Shaping a nanobody for the Rho-binding antiterminator

A surface of strands and loops that mixes acidic, basic and greasy side chains poses a chemical problem: a binder must satisfy polar groups and cover hydrophobic ones while its own loops still fit. Here the target is the Rho-binding antiterminator of Gammaproteobacteria, and the binder is a nanobody. The structures are modeled, so every binding effect is a prediction rather than a measurement.

Target: MKAYKPIPCMLHEQYEFAALKMRYIELVWLDEGGTERSIKVKPIDLFAKQGAEYLKGKTPAGEICLLRLDQIKSPVWAESGEPLLGSRD

Starting nanobody: QVQLQESGGGLVQAGGSLRLSCAASGRALSDYIIGWFRQAPGKEREFVTAITWSGRRTNYADSVKGRFTISRDNAKNTAYLQMNSLKPEDTAVYYCAGAEEGPLSAEESYAYWGQGTQVTVSS

The two are predicted to dock like this:
Amino acid sequence: MKAYKPIPCMLHEQYEFAALKMRYIELVWLDEGGTERSIKVKPIDLFAKQGAEYLKGKTPAGEICLLRLDQIKSPVWAESGEPLLGSRD
Amino acid sequence: QVQLQESGGGLVQAGGSLRLSCAASGRALSDYIIGWFRQAPGKEREFVTAITWSGRRTNYADSVKGRFTISRDNAKNTAYLQMNSLKPEDTAVYYCAGAEEGPLSAEESYAYWGQGTQVTVSS
């Protein structure tokens, strides 16, 4: 769980695009207990820290969340339900 | 805050069908995961089904798989529960609930609840 695994470049570009266009994504995230959580988030920044890359996003309720990119599962565009490019296996 | 209102409950014979609606006001339904829960007299409230914001992902309790279908129409600010092949065991008050995130089947994820609508299935 702790070693960072880089995500595909195309998927990274999709998150950057979502942040640029202020678009919501719907995703599944594993918490520290191994529980899958469904989250809707608008990316606002991407950054690297200590060898890992993160998505900073805002929920519709206005809460800020910080997600390590390799822990994000099944990202789709919230409006259409279409998968982000590069997110498939 | 979102307000949720269920409708469509009633009395139906076993084997019949019923469609429940959950209308949202105050906030857009598209901001929420929508779940349906039910509570029979003397029993704890139990998870029935849920659907994510886009409708891409759904979850169904084993007891209703193949018989119930959840859907949502975000443009109409409404979610639906189509209940087919109803059994007397489905008799309960049905609640629509909204969550901003979390595990789909966990009652604790849902912060917003309707008042409930009674479904009674007679033999």
């Amino acid at each position: 769980m702790k070693a960072y695994k880089p995500i595909p470049c195309m998927l990274h570009e999709q998150y950057e695009f979502a942040a640029l266009k202020m678009r919501y994504i719907e995703l599944v995230w594993l918490d520290e207990g191994g529980t899958e959580r469904s989250i809707k988030v608008k990316p606002i920044d991407l950054f690297a820290k200590q060898g890992a890359e993160y998505l900073k996003g805002k929920t519709p309720a206005g809460e800020i969340c910080l997600l390590r990119l390799d822990q994000i599962k099944s990202p789709v565009w919230a409006e259409s339900g279409e998968p982000l490019l590069g997110s498939r296996d | 805050q979102v307000q949720l209102q269920e409708s469509g409950g009633g009395l139906v014979q076993a084997g019949g069908s019923l469609r429940l609606s959950c209308a949202a006001s105050g906030r857009a339904l598209s901001d929420y995961i929508i779940g349906w829960f039910r509570q029979a007299p003397g029993k704890e409230r139990e998870f029935v089904t849920a659907i994510t914001w886009s409708g891409r992902r759904t979850n169904y309790a084993d007891s209703v798989k193949g018989r119930f279908t959840i859907s949502r129409d975000n443009a109409k600010n409404t979610a639906y529960l189509q209940m087919n092949s109803l059994k007397p065991e489905d008799t309960a008050v049905y609640y629509c609930a909204g969550a901003e995130e979390g595990p789909l089947s966990a009652e604790e994820s849902y912060a917003y609840w309707g008042q409930g609508t009674q479904v009674t299935v007679s033999s």

Numbering is sequential along each chain, not by an antibody scheme. Every edit is made in the binder, whose binding loops are CDR1, CDR2 and CDR3. Each design is built on and compared with the running best, initially the starting nanobody.

Is changing threonine 52 to lysine and serine 54 to glutamate bad news for binding? Prediction: yes, very bad news. Both original CDR2 residues hydrogen-bond to target Glu26, and the variant has no reliable placement. Lysine may be too long, and glutamate may repel Glu26, but their effects cannot be separated.

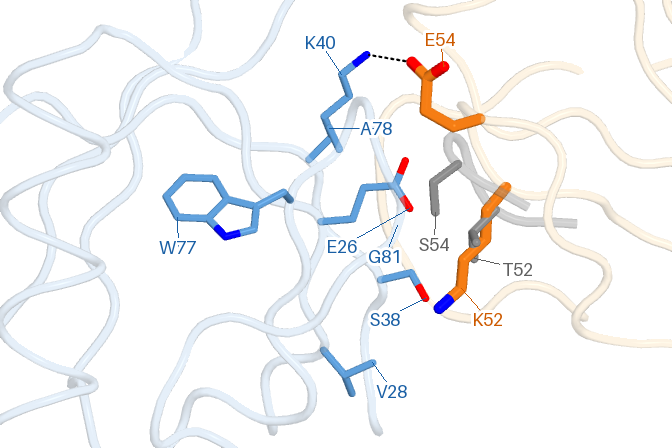
Close-up of threonine 52 to lysine and serine 54 to glutamate near target Glu26, with old side chains gray, new ones orange and target residues blue. Dashes in these pictures mark polar contacts in a single prediction; the text counts only contacts that most of the models share.

Does the leucine 104 to glutamine variant lose affinity? Prediction: yes, affinity is lost. Either side chain in this CDR3 position only grazes target Ser38, so the contacts do not explain the loss.

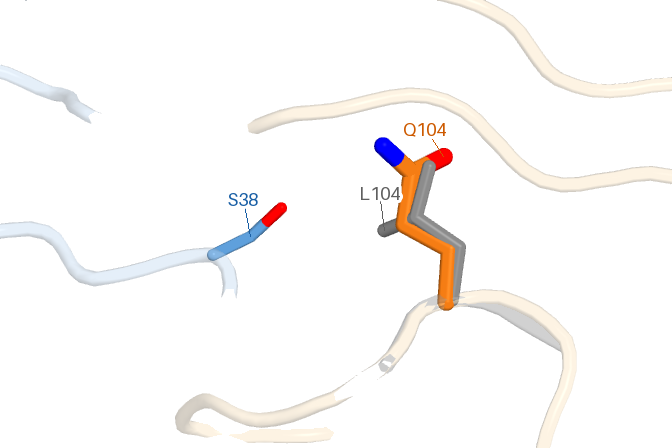
Leucine 104 to glutamine, beside target Ser38.

What is the effect of serine 30 to isoleucine with glycine 102 to serine? Prediction: strongly negative. The backbone of Ser30 in CDR1 hydrogen-bonds to target Lys40, while Gly102 in CDR3 pairs backbone to backbone with target Ser38. No dependable complex emerges after the edits, and either could be responsible.

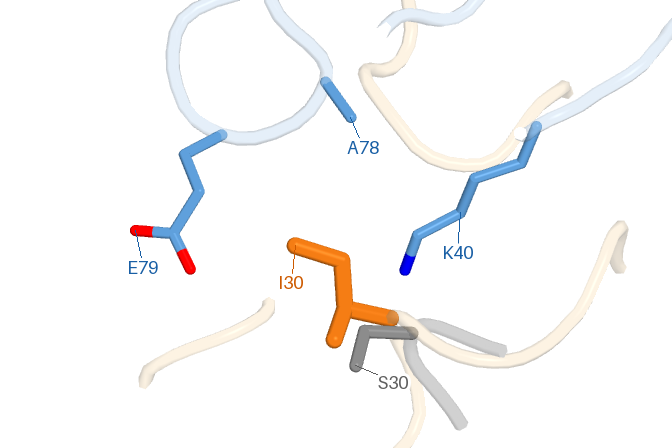
Serine 30 to isoleucine, with target Lys40, Ala78 and Glu79.

How does arginine 57 to serine change binding? Prediction: it erodes binding severely. Arg57 in CDR2 rests against target Val28, and with serine the binder's position becomes uncertain. Arginine's long hydrocarbon stem probably covers the valine in a way that serine cannot.

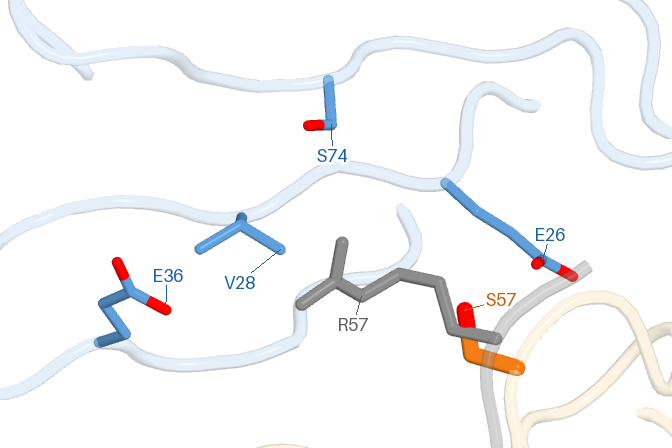
Arginine 57 to serine, with target Glu26, Val28, Glu36 and Ser74.

Does threonine 52 to arginine help or hurt? Prediction: it hurts badly. A positive charge might seem a natural replacement for threonine's hydrogen bond to target Glu26, yet no convincing complex forms. As with lysine, the side chain may be too long for the space.

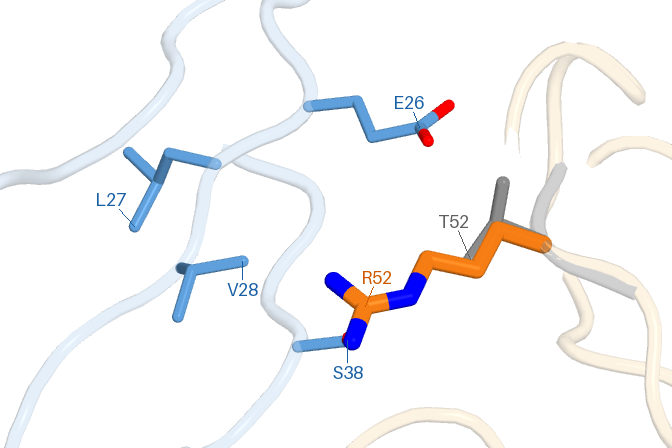
Threonine 52 to arginine, laid onto the earlier design's pose, with target Glu26, Leu27, Val28 and Ser38.

Is leucine 104 to phenylalanine bad news for binding? Prediction: yes, very bad news. Leucine only brushes target Ser38, yet the aromatic variant cannot be placed reliably. Since glutamine also does poorly, leucine may support the shape of CDR3.

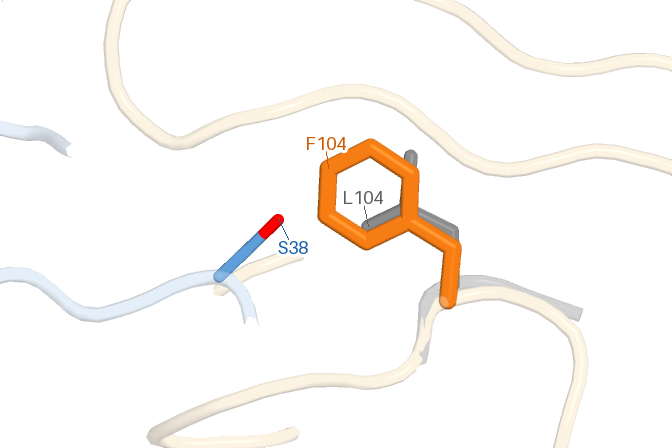
Leucine 104 to phenylalanine, beside target Ser38.

Do serine 30 to tyrosine and serine 54 to asparagine cost affinity? Prediction: yes, a great deal. These serines hydrogen-bond to target Lys40 and Glu26, respectively, and the variant finds no trustworthy fit. Extra bulk at either position could be the cause.

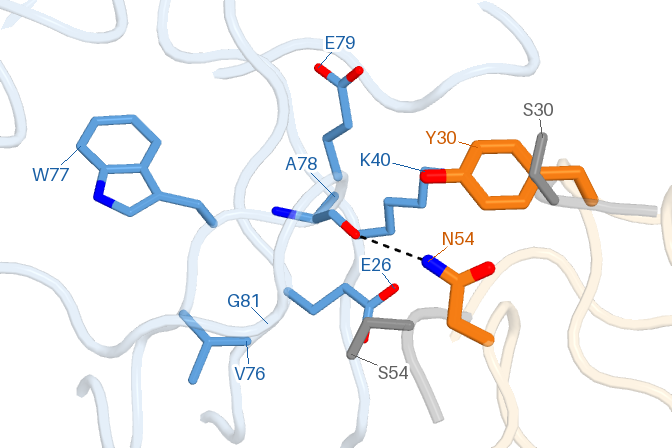
Serine 30 to tyrosine and serine 54 to asparagine, with target residues including Glu26 and Lys40.

What is the effect of serine 30 to threonine? Prediction: neutral. The backbone hydrogen bond to target Lys40 persists, and another small hydroxyl side chain seems acceptable. With no clear gain, serine stays.

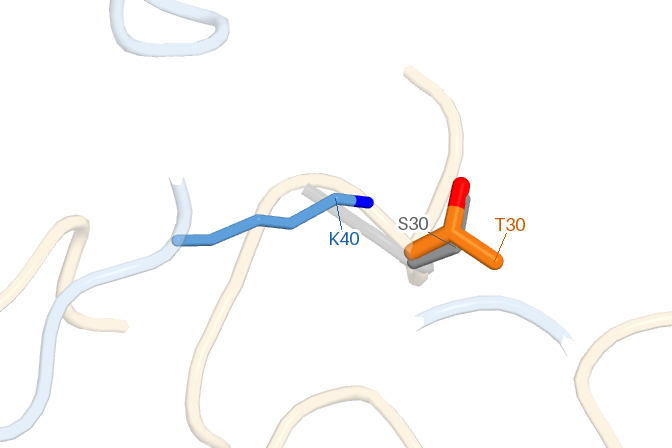
Serine 30 to threonine, beside target Lys40.

How do aspartate 31 to glutamate and serine 54 to alanine change binding? Prediction: they erode it. Asp31 in CDR1 lies against target Pro60, whereas glutamate makes no lasting contact. Alanine lacks serine's hydroxyl and only skims target Glu26. The hydrogen bonds from binder Ser30 and Thr52 also vanish, and binder Glu101 comes near the like-charged target Glu63, suggesting a wider shift.

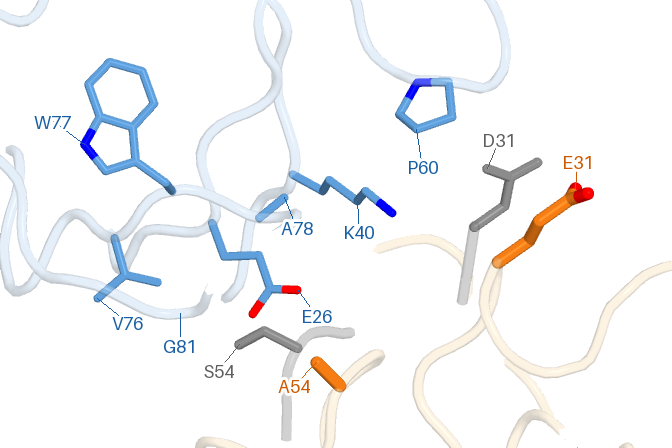
Aspartate 31 to glutamate and serine 54 to alanine, with target residues including Glu26, Lys40 and Pro60.

Do arginine 56 to alanine and glutamate 100 to aspartate help or hurt? Prediction: they help. Arg56 in CDR2 lies against target Val76 and Pro83 and hydrogen-bonds to the backbone of target Gly81; alanine only grazes target Glu26, Val76 and Gly81. Either acid at CDR3 position 100 merely brushes target Ala61. These contacts do not explain the gain, and neither edit can claim it alone. Both enter the running best.

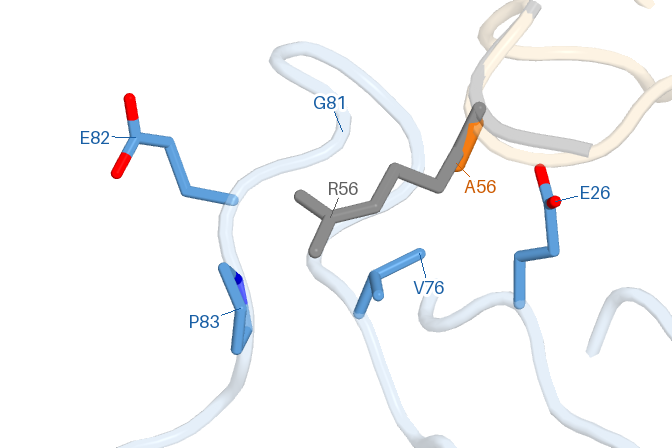
Arginine 56 to alanine, with target residues including Val76, Gly81 and Pro83.

Is glycine 102 to asparagine bad news for binding? Prediction: yes, very bad news. Glycine pairs with the backbone of target Ser38, while the variant has no credible placement. That close approach may depend on glycine's small size or unusual backbone freedom.

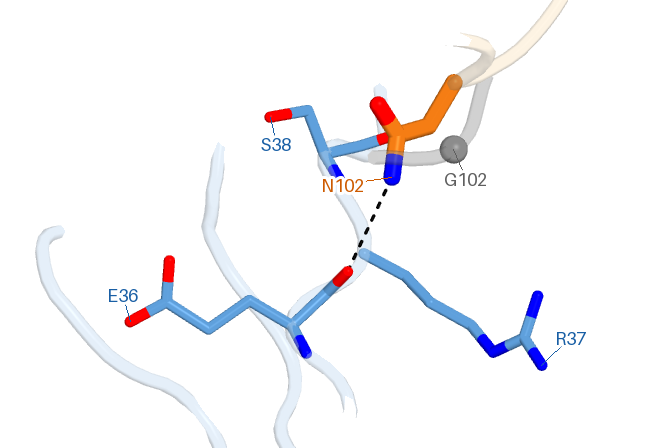
Glycine 102 to asparagine, with target Glu36, Arg37 and Ser38.

Does the glutamate 101 to serine variant lose affinity? Prediction: no, it gains a great deal. This CDR3 glutamate forms a salt bridge with target Arg37 in the starting design, but in the running best it only skims target Ser38 and Ile39. Serine lightly touches Ser38. The benefit may come from removing a charge that gives up water without finding a partner. Ser101 joins the running best.

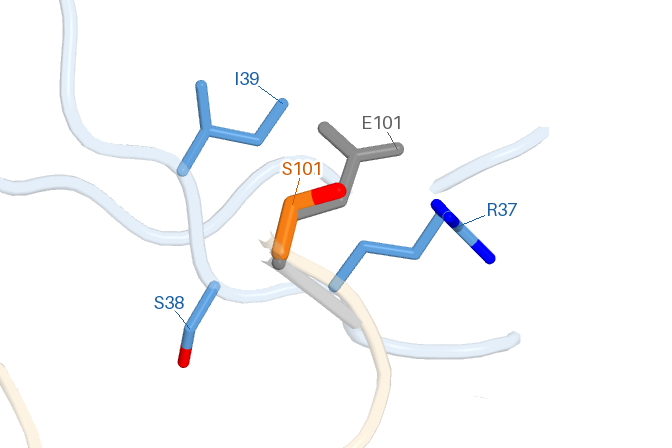
Glutamate 101 to serine, with target Arg37, Ser38 and Ile39.

What is the effect of aspartate 31 to glutamate with threonine 52 to asparagine? Prediction: strongly negative. Asparagine keeps the hydrogen bond to target Glu26 but not threonine's snug contact, and binder Ser54 leaves target Ala78. As in the earlier Glu31 design, position 31 loses target Pro60 and binder Ser30 loses its bond to target Lys40. The repetition suggests that the longer acid disturbs CDR1, though it is never tested alone.

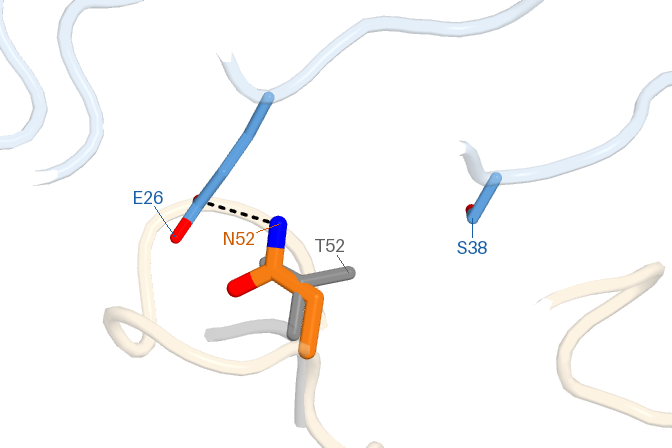
Threonine 52 to asparagine, with target Glu26 and Ser38.

How does serine 30 to proline change binding? Prediction: it erodes binding severely. The backbone hydrogen bond to target Lys40 survives, so the contacts leave this unexplained. Proline may strain the loop, or the hydroxyl shared by serine and threonine may matter.

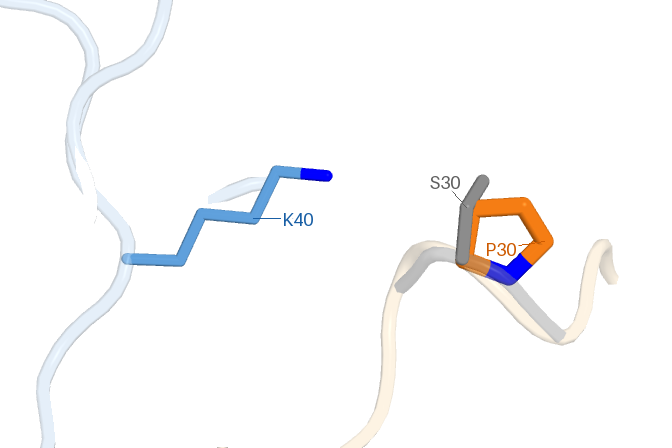
Serine 30 to proline, beside target Lys40.

Do alanine 28 to proline and tryptophan 53 to phenylalanine help or hurt? Prediction: they help. Binder position 28, in CDR1, has no persistent target contact either way. In CDR2, phenylalanine covers target Glu26, Ser38, Ile39 and Lys40 as tryptophan does, and adds a backbone hydrogen bond to Glu26. Binder Asp31 gains a salt bridge with target Lys40, although binder Thr52 sits less closely against Glu26. The smaller ring may settle better, or proline may steady CDR1. Both edits enter the running best.

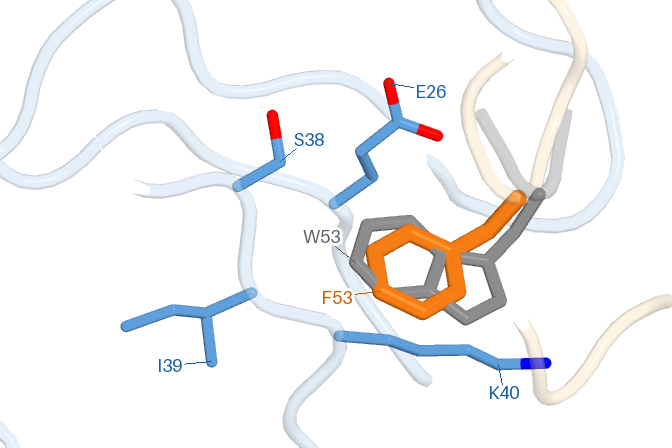
Tryptophan 53 to phenylalanine, with target Glu26, Ser38, Ile39 and Lys40.

Is changing threonine 52 to serine and phenylalanine 53 to tryptophan bad news for binding? Prediction: yes, it is bad news. Serine keeps the hydrogen bond to target Glu26, and tryptophan covers the same patch. However, position 53's backbone bond and binder Asp31's salt bridge disappear, as does a contact that binder Ser101 has by now made with target Ile39. This supports phenylalanine, though the serine edit may contribute.

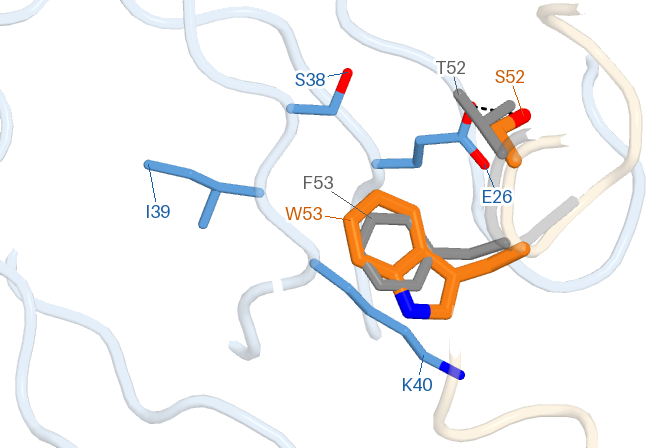
Threonine 52 to serine and phenylalanine 53 to tryptophan, with target Glu26, Ser38, Ile39 and Lys40.

Do serine 30 to lysine and glycine 102 to tryptophan cost affinity? Prediction: yes, a great deal. The backbone bonds to target Lys40 and Ser38 remain, and tryptophan adds contact with target Arg37. But binder Phe53 loses its contact with Ser38, and binder Ser101 leaves target Ile39. Tryptophan may wedge the surfaces apart, or lysine may repel Lys40.

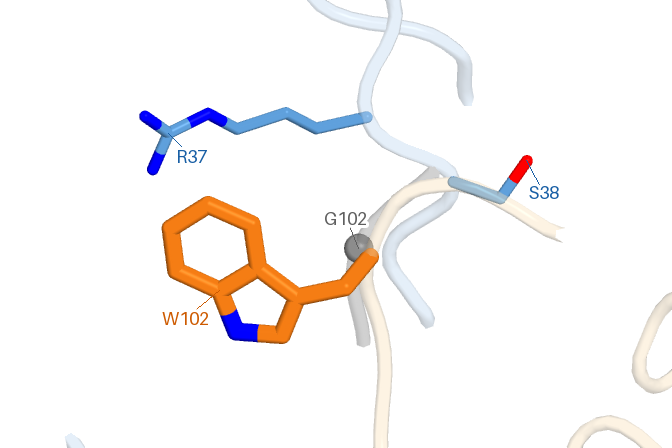
Glycine 102 to tryptophan, with target Arg37 and Ser38.

The best design overall carries Pro28, Phe53, Ala56, Asp100 and Ser101. Its interface is modeled with confidence, and it is predicted to bind far better than the starting nanobody.

Final nanobody: QVQLQESGGGLVQAGGSLRLSCAASGRPLSDYIIGWFRQAPGKEREFVTAITFSGARTNYADSVKGRFTISRDNAKNTAYLQMNSLKPEDTAVYYCAGADSGPLSAEESYAYWGQGTQVTVSS

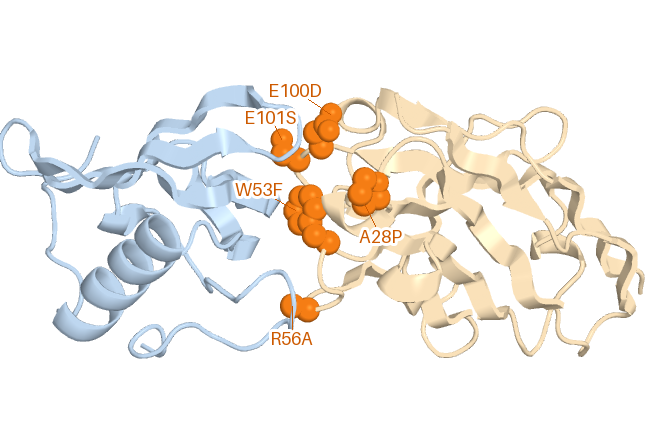
The whole final complex, with the target pale blue, the binder pale orange and side chains that differ from the start as orange spheres.

The predictions favor a binder that surrounds target Glu26 with small hydroxyl side chains, Thr52 and Ser54, and lays the ring of Phe53 across it and target Ser38, Ile39 and Lys40. Binder Arg57 supplies a long side chain over target Val28. In CDR1, they favor serine or threonine at position 30, whose backbone meets target Lys40, and the short acid Asp31 between target Lys40 and Pro60. Binder Arg27 also hydrogen-bonds to the backbone of Pro60, though it is never varied.

In CDR3, they favor small, uncharged Ser101 against target Ile39, glycine at 102 for backbone pairing with target Ser38, and leucine at 104. The untested Pro103 covers target Thr35 and Arg37. The predictions argue against long basic residues at binder position 52, proline at 30 and any side chain at 102, and less directly against bulk at 30 or 54 and glutamate at 31. Throughout, a close fit around the existing hydrogen bonds appears to count for more than added size or charge.